# Editing a minibinder against an antibiotic biosynthesis monooxygenase

The target is an antibiotic biosynthesis monooxygenase from Alphaproteobacteria.

Target sequence: MTSDPNSKPGFVVTVEFRLKTGAAEAFAKLIIENARRSLADEKGCRQFDVVVPAAEPDRVFLYEVYDDAEAFEAHKRTAHFLAFDQASAGLVIDRAIMLGTRAFH

Starting binder: ESARELARLLARLIERRKGGRVVASLEIYRARDPNGEPRLVVSLEIRRRGSGEVIAVFIYEAEVRPSPRNRYRVLRRLIERFLRHYSFLLQ

Here is the predicted structure of the unmutated complex.
Amino acid sequence: MTSDPNSKPGFVVTVEFRLKTGAAEAFAKLIIENARRSLADEKGCRQFDVVVPAAEPDRVFLYEVYDDAEAFEAHKRTAHFLAFDQASAGLVIDRAIMLGTRAFH
Amino acid sequence: ESARELARLLARLIERRKGGRVVASLEIYRARDPNGEPRLVVSLEIRRRGSGEVIAVFIYEAEVRPSPRNRYRVLRRLIERFLRHYSFLLQ
């Protein structure tokens, strides 16, 4: 085992979505499909966690790790991201995004 | 205009708190979602002065029409979230 795909820090994207009332089930289907496609089809996507906070049915948190900032930009140009963004836009009130580096794993 | 002024004041506050060692850029702009509906975006980028190294980037996107009231609201939401979760960057 001479190679460790996580030896580099990784580019982290976190997203906190606030959803319209009653949108959680439909949103979950969309974001899970986006997550599956990202992991399957993007060489630069290392991790894509979808988190539903306890007792907050209208919020979803994402923790995403990419090879670098360029890999994240490529993610935003994929067909599955664009389909997600288009289909989910009417379900979302807003989102908060943070970009960072994974300092420890 | 008042949202833009508040944004500039916040950026200058961050720079003063860090002793001039960082450059803070805070922008509020309109965008469109993939369905063509309006979206307001506010972003805060903090870079190390000299090297230009990006220290932090925070973005808040709201699915609302542009207006002076909505510009202020989204800026206020970004400020509140920044102070709540990332105030350590001002130390």

Every structure and outcome here is a computed prediction, not an experimental measurement.

1. The first mutant is R39I/A62K. The binder's R39, on its second strand, sits near the target's like-charged R95, while A62, on the third strand, just grazes the target's I93 and D94. Are these edits likely to hurt the interaction? No, predicted binding stays about the same, and the starting design remains the template. I39 has no lasting contact, and K62 leans on D94 but approaches the target's R18. One charge repulsion may simply replace another.

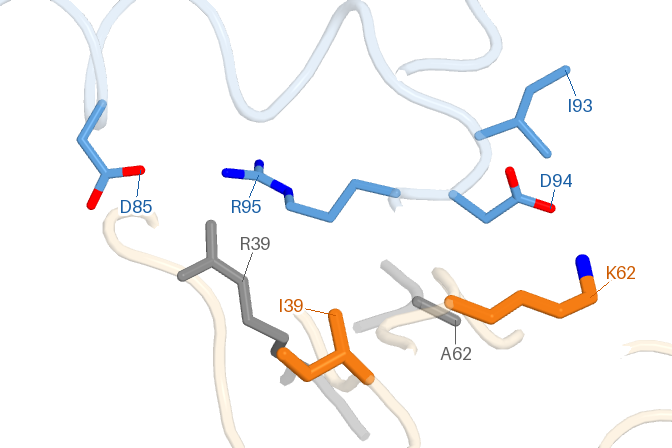
A62K and R39I near the target's D85, I93, D94 and R95, with old side chains in gray, new ones in orange and target residues in blue. In every panel, a dashed line is a polar contact in that particular model; some don't hold up in repeat predictions, and the text doesn't count them.

2. Next comes P34E/E61D/A62V/R81E. Besides A62, this changes P34, a loop residue against the target's D85 and Q86; E61, salt-bridged to the target's R95; and R81, on the second helix, which pairs with the target's E16 and touches A96. Is it worth synthesizing for tighter binding? No, it is predicted to bind far worse. D61 keeps the salt bridge and V62 touches D94, but the binder's N35 loses its hydrogen bond to Q86. E34 now faces D85 and E81 faces E16, so repulsion between acids plausibly contributes.

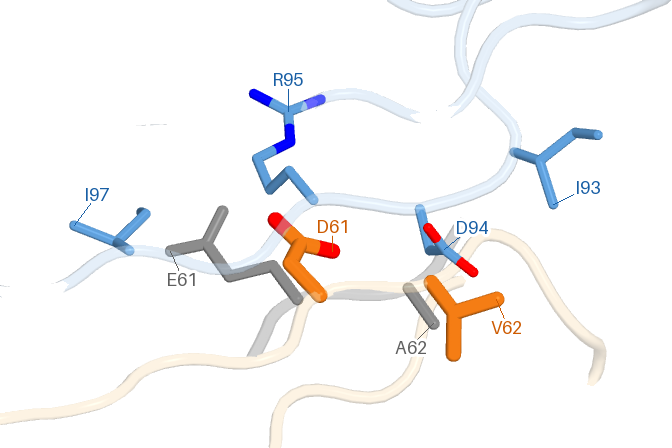
E61D and A62V beside the target's I93, D94, R95 and I97.

3. In D33N/P34I/E61M/R77F, positions 34 and 61 change along with D33, which touches the target's A89, and R77, a helix residue near the target's R18. Is complex formation favoured or disfavoured? Neither, as modelled, so the template stays. N33 and F77 make no lasting contact, and I34 sits where proline did. M61 gives up the salt bridge but keeps the backbone pairing, lying along the target's R95 and I97. An acid at 61 seems dispensable here, though the other edits could mask a cost.

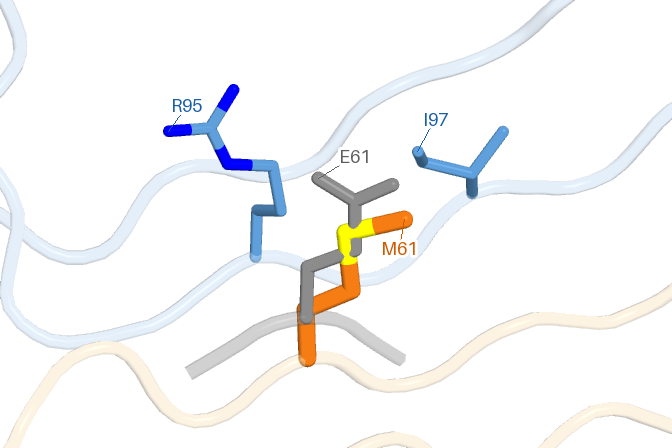
E61M beside the target's R95 and I97.

4. Y60F/E61K/E63R/R77H changes R77 and much of the third strand. There, Y60 hydrogen-bonds to the target's D94, E61 and E63 both form salt bridges with R95, and the backbone at 63 pairs with the target's I93. Is this mutant expected to enhance binding? No, predicted binding falls sharply. The binder docks differently, with F60 against the target's Q47, K61 by its L39 and E42, and R63 paired with its D67. Turning both of R95's acidic partners into bases probably makes the original site unwelcoming.

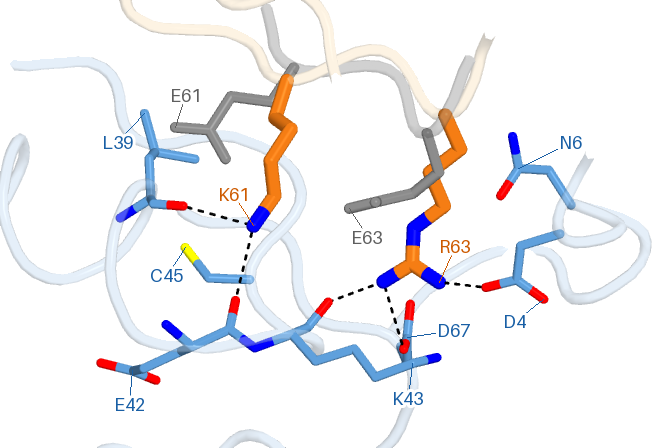
E61K and E63R in superimposed designs, with the target's L39, E42, K43 and D67.

5. I59L alters a third-strand residue that pairs its backbone with the target's I97 and rests against that side chain. Is it predicted to be deleterious? Yes, and isoleucine stays. L59 retains the same interactions, so the contacts don't explain the loss. Isoleucine branches right next to the backbone, which suits strands, and its shape may fit I97 better.

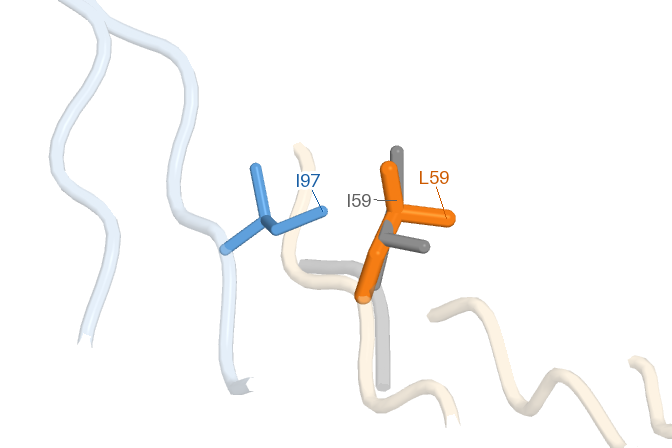
I59L next to the target's I97.

6. Y60W/A62S replaces the tyrosine that bonds to the target's D94 and covers A96, plus the alanine that skims I93 and D94. Is this likely to hurt the interaction? Yes, the mutant is predicted to bind worse. W60 still reaches A96 but loses D94, and S62 adds nothing. The missing tyrosine hydroxyl is a likely cause, although the edits are not tested separately.

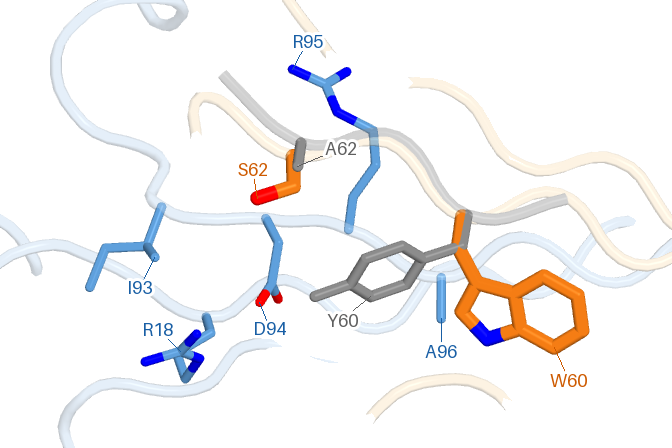
Y60W and A62S with the target's R18, I93, D94, R95 and A96.

7. D33L/I59G swaps out the binder residues that meet the target's A89 and I97. Would it be worth making? No, its computed binding is weaker. Neither new residue holds a contact, the binder shifts, and its N35 lets go of the target's Q86. Glycine offers no side chain and makes a strand floppy, which could explain the lost pairing with I97.

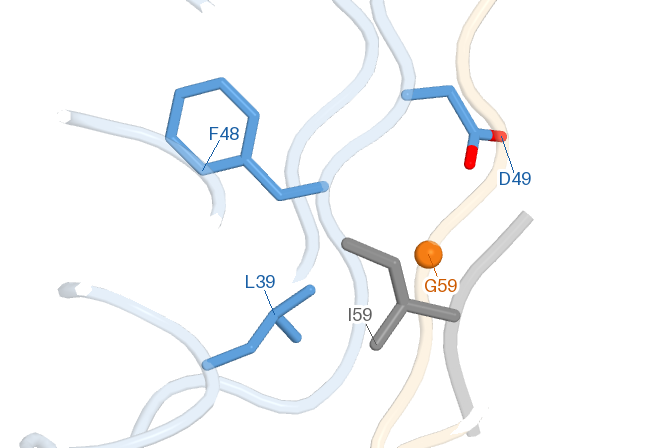
I59G in superimposed designs, with the target's L39, F48 and D49.

8. R81W removes a helix arginine that forms a salt bridge with the target's E16 and touches A96, but also lies near the target's R59. Does this favour or disfavour the complex? It is predicted to favour it, and the mutant becomes the template. W81 spreads across the target's A96, I97 and M98. Covering this nonpolar patch, with no positive charge beside R59, apparently outweighs the salt bridge.

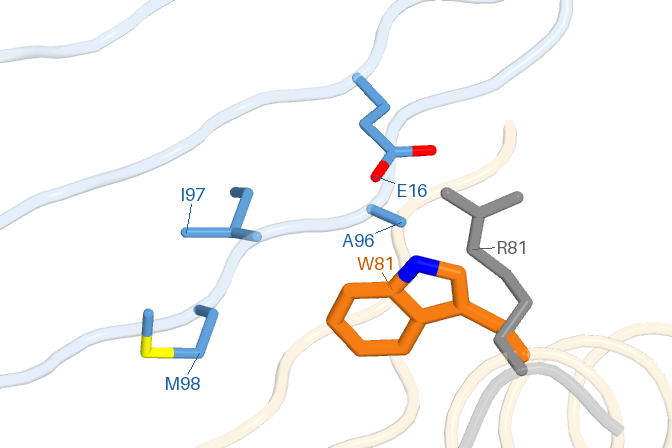
R81W with the target's E16, A96, I97 and M98.

9. Now consider R39F/E61R. In this template, the binder's R39 pairs with the target's D85, and E61 with its R95. Does the mutant enhance predicted binding? No, it greatly reduces it, and no reliable docked arrangement emerges. Both salt bridges are removed, and R61 would put a positive charge against R95. That echoes the earlier mutant carrying K61, though neither isolates the position.

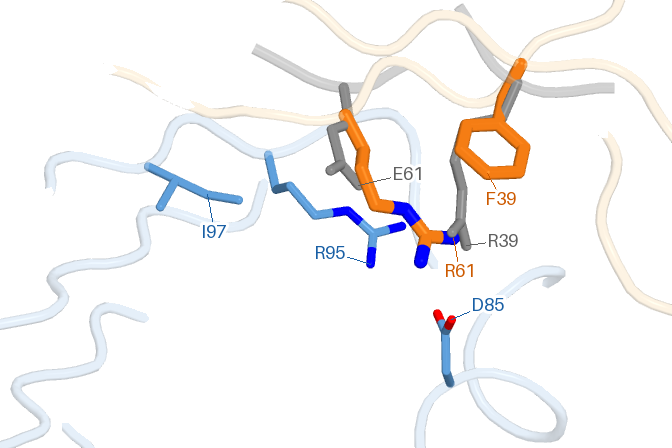
E61R and R39F in superimposed designs, with the target's D85, R95 and I97.

10. A62W puts a large ring where alanine only brushes the target's I93 and D94. Is it deleterious in the model? Yes, strongly. W62 touches D94, and the binder's E63 finds the target's K20, but W81 loses its hold on A96, I97 and M98. With these neighbours, accommodating the ring seems to cost the helix its nonpolar contacts.

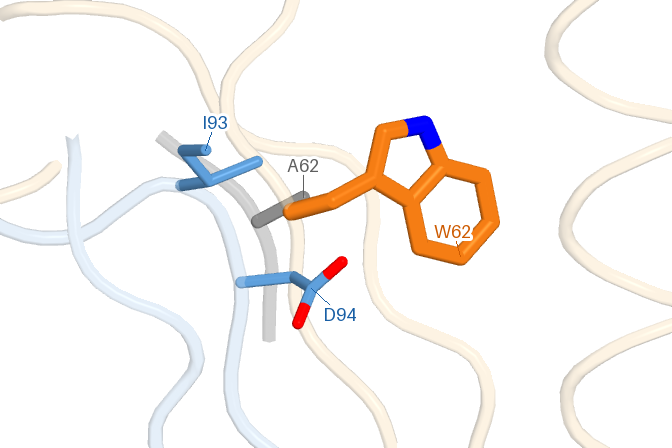
A62W beside the target's I93 and D94.

11. Q91N shortens the binder's last residue, which has no lasting contact with the target. Is it likely to hurt the interaction? No, predicted binding is essentially unchanged, and the template is kept. N91 stays out of the interface too, so the swap probably has little to act on.

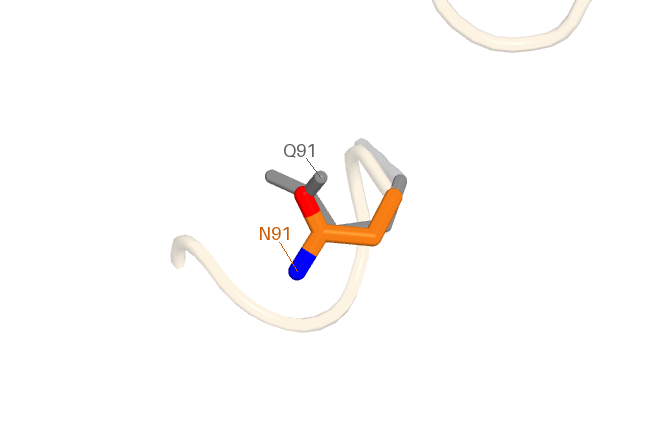
Q91N, with no target residue near enough to be drawn.

12. V57F/E61Q/E63W/L78F changes V57, which pairs with and touches the target's L99; both glutamates that bridge to its R95; and L78, a helix residue off the interface. Is this one worth synthesizing? Yes, it is predicted to bind better and becomes the template. F57 keeps L99, Q61 hydrogen-bonds to R95, and F78 makes no lasting target contact. W63 preserves the backbone pairing with I93 while lying over the target's V92, D94 and R95. That broad contact may offset the lost salt bridges and W81's retreat from I97 and M98, but the gain belongs to the edits together.

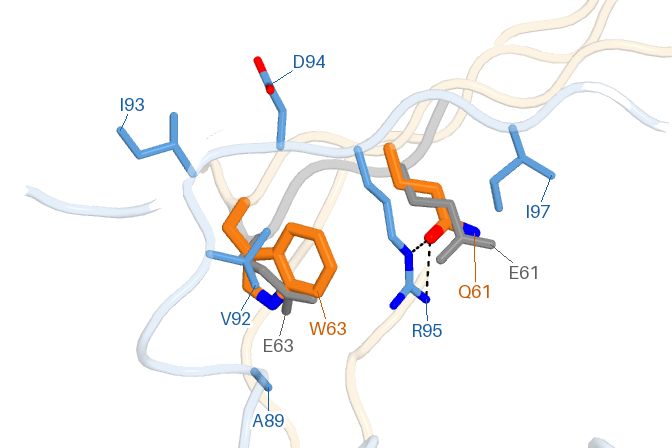
E63W and E61Q with the target's V92, I93, D94, R95 and I97.

13. W63K replaces the ring lying over the target's V92, D94 and R95. Is complex formation favoured or disfavoured? Strongly disfavoured, by prediction. K63 keeps the backbone bond to I93, but the side-chain contacts vanish and its charge sits near the target's K20. Lost surface and repulsion probably both matter.

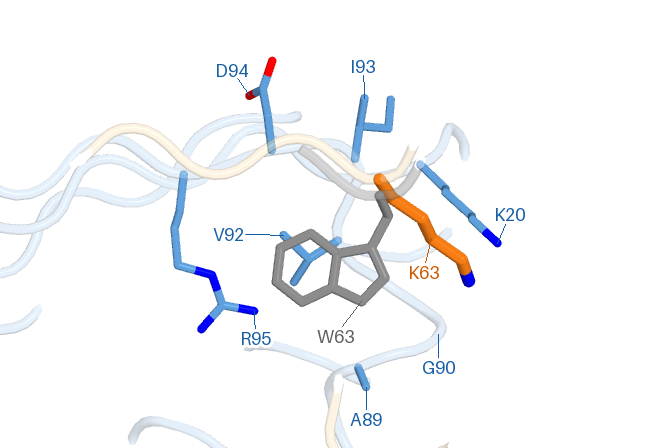
W63K with the target's K20, V92, I93, D94 and R95.

14. I59T gives a smaller, polar side chain to the position facing the target's I97. Should it enhance binding? No, modelled binding drops steeply. T59 still pairs with and touches I97, but the binder's Y60 slips off R95, and W81 loses a hydrogen bond it makes to the target's E16 in the template. Threonine has isoleucine's branching and leucine has its greasiness, yet neither substitutes, suggesting the site wants both.

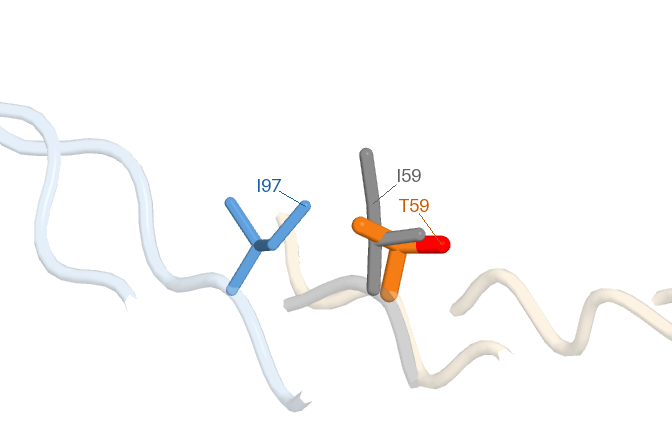
I59T next to the target's I97.

15. F57H/F58E edits neighbouring third-strand phenylalanines that rest on the target's L99 and M98, respectively. Is the pair predicted to be deleterious? Yes. H57 and E58 reach the same partners, but the binder's I59 loses side-chain contact with I97, and Y60 with R95. Polar groups probably suit this greasy stretch poorly, loosening the strand further along.

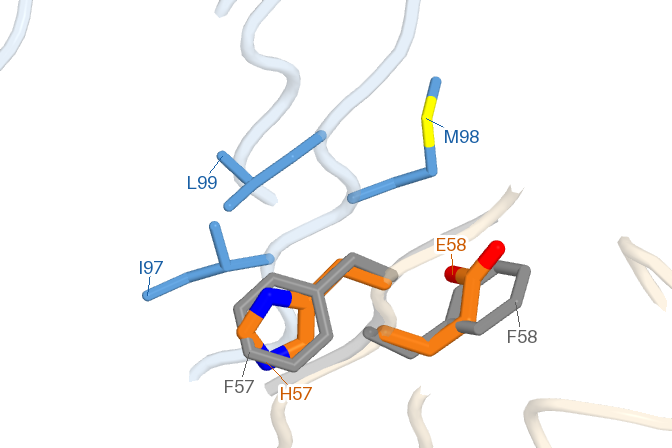
F57H and F58E with the target's I97, M98 and L99.

16. Y60K/Q61L/A62P/Y86E changes the run of binder residues facing the target's I93 through A96, including those hydrogen-bonded to D94 and R95. It also replaces Y86, a helix residue touching the target's M98. Is it likely to hurt the interaction? Yes, predicted binding is far worse, and the binder finds no convincing placement. Proline tends to break strands, and E86 would put a charge by M98, but the blame cannot be assigned to one edit.

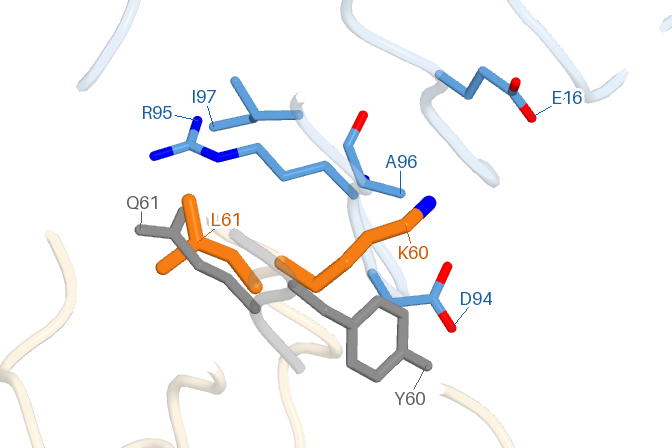
Y60K and Q61L in superimposed designs, with the target's E16, D94, R95, A96 and I97.

17. W63L puts a smaller nonpolar side chain in place of the ring covering the target's V92, D94 and R95. Is it worth making for tighter binding? No, it is predicted to bind much worse. L63 keeps only the backbone pairing with I93. The binder's Q61 and N35 lose hydrogen bonds to R95 and Q86, and Y60 leaves R95. Since uncharged leucine fares poorly as well as lysine, tryptophan's broad, flat shape seems to be what counts in this template.

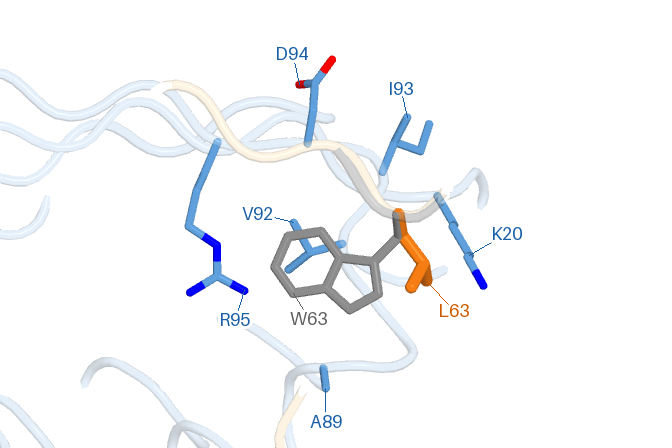
W63L with the target's K20, V92, I93, D94 and R95.

18. Q61E/A62W changes the glutamine hydrogen-bonded to the target's R95 and the alanine grazing its I93 and D94. Does this favour or disfavour the complex? The prediction is favourable, and both edits are kept. E61 restores the salt bridge, W62 rests against both I93 and D94, and the binder's R77 gains a salt bridge to D94. The mutant in trial 10 also had E61 and W62 yet fared far worse than its template. The difference here is F57, W63 and F78, which presumably let the ring settle differently.

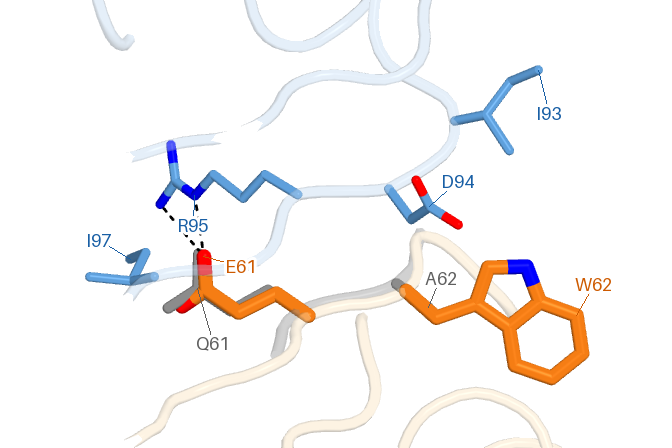
Q61E and A62W with the target's I93, D94, R95 and I97.

That last mutant is the best design overall. It carries V57F/A62W/E63W/L78F/R81W, with position 61 back to glutamate, and is predicted to bind far better than the starting design.

Final binder: ESARELARLLARLIERRKGGRVVASLEIYRARDPNGEPRLVVSLEIRRRGSGEVIAFFIYEWWVRPSPRNRYRVLRRFIEWFLRHYSFLLQ

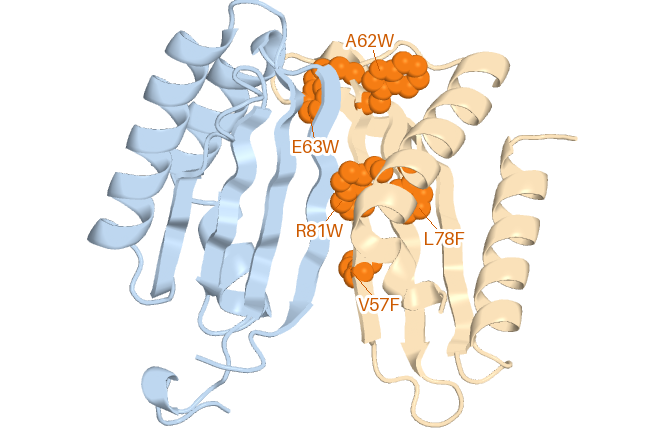
The final complex, with the target in pale blue, the binder in pale orange and side chains that differ from the start as orange spheres.

So what does this target want? The predictions favour a binder strand that pairs, backbone to backbone, with the target's I93 to L99 through binder positions 57, 59, 61 and 63. Along that strand, they favour nonpolar side chains at 57 and 58, facing L99 and M98, and isoleucine at 59 against I97. Tyrosine at 60 supplies a hydrogen bond to D94. Glutamate at 61 complements R95, although glutamine and methionine appear tolerable alongside other edits. Tryptophan at 63 covers V92, D94 and R95, while tryptophan at 62 is favoured only in the background containing F57, W63 and F78.

From the binder's helix, the predictions favour tryptophan at 81, which ends up resting on the target's A96 and hydrogen-bonding to E16. The binder's R77 and Y86 add contacts with D94 and M98, and its P34 and N35 hold the target's D85 and Q86 region.

The predictions argue against positive charge at binder positions 61 and 63, acids at 34 and 81, polar replacements at 57 to 59, and glycine or proline in the pairing strand. Most of those warnings come from combined edits. The firmest, from single edits, are to keep isoleucine at 59 and tryptophan at 63, where even another nonpolar residue lowers predicted binding.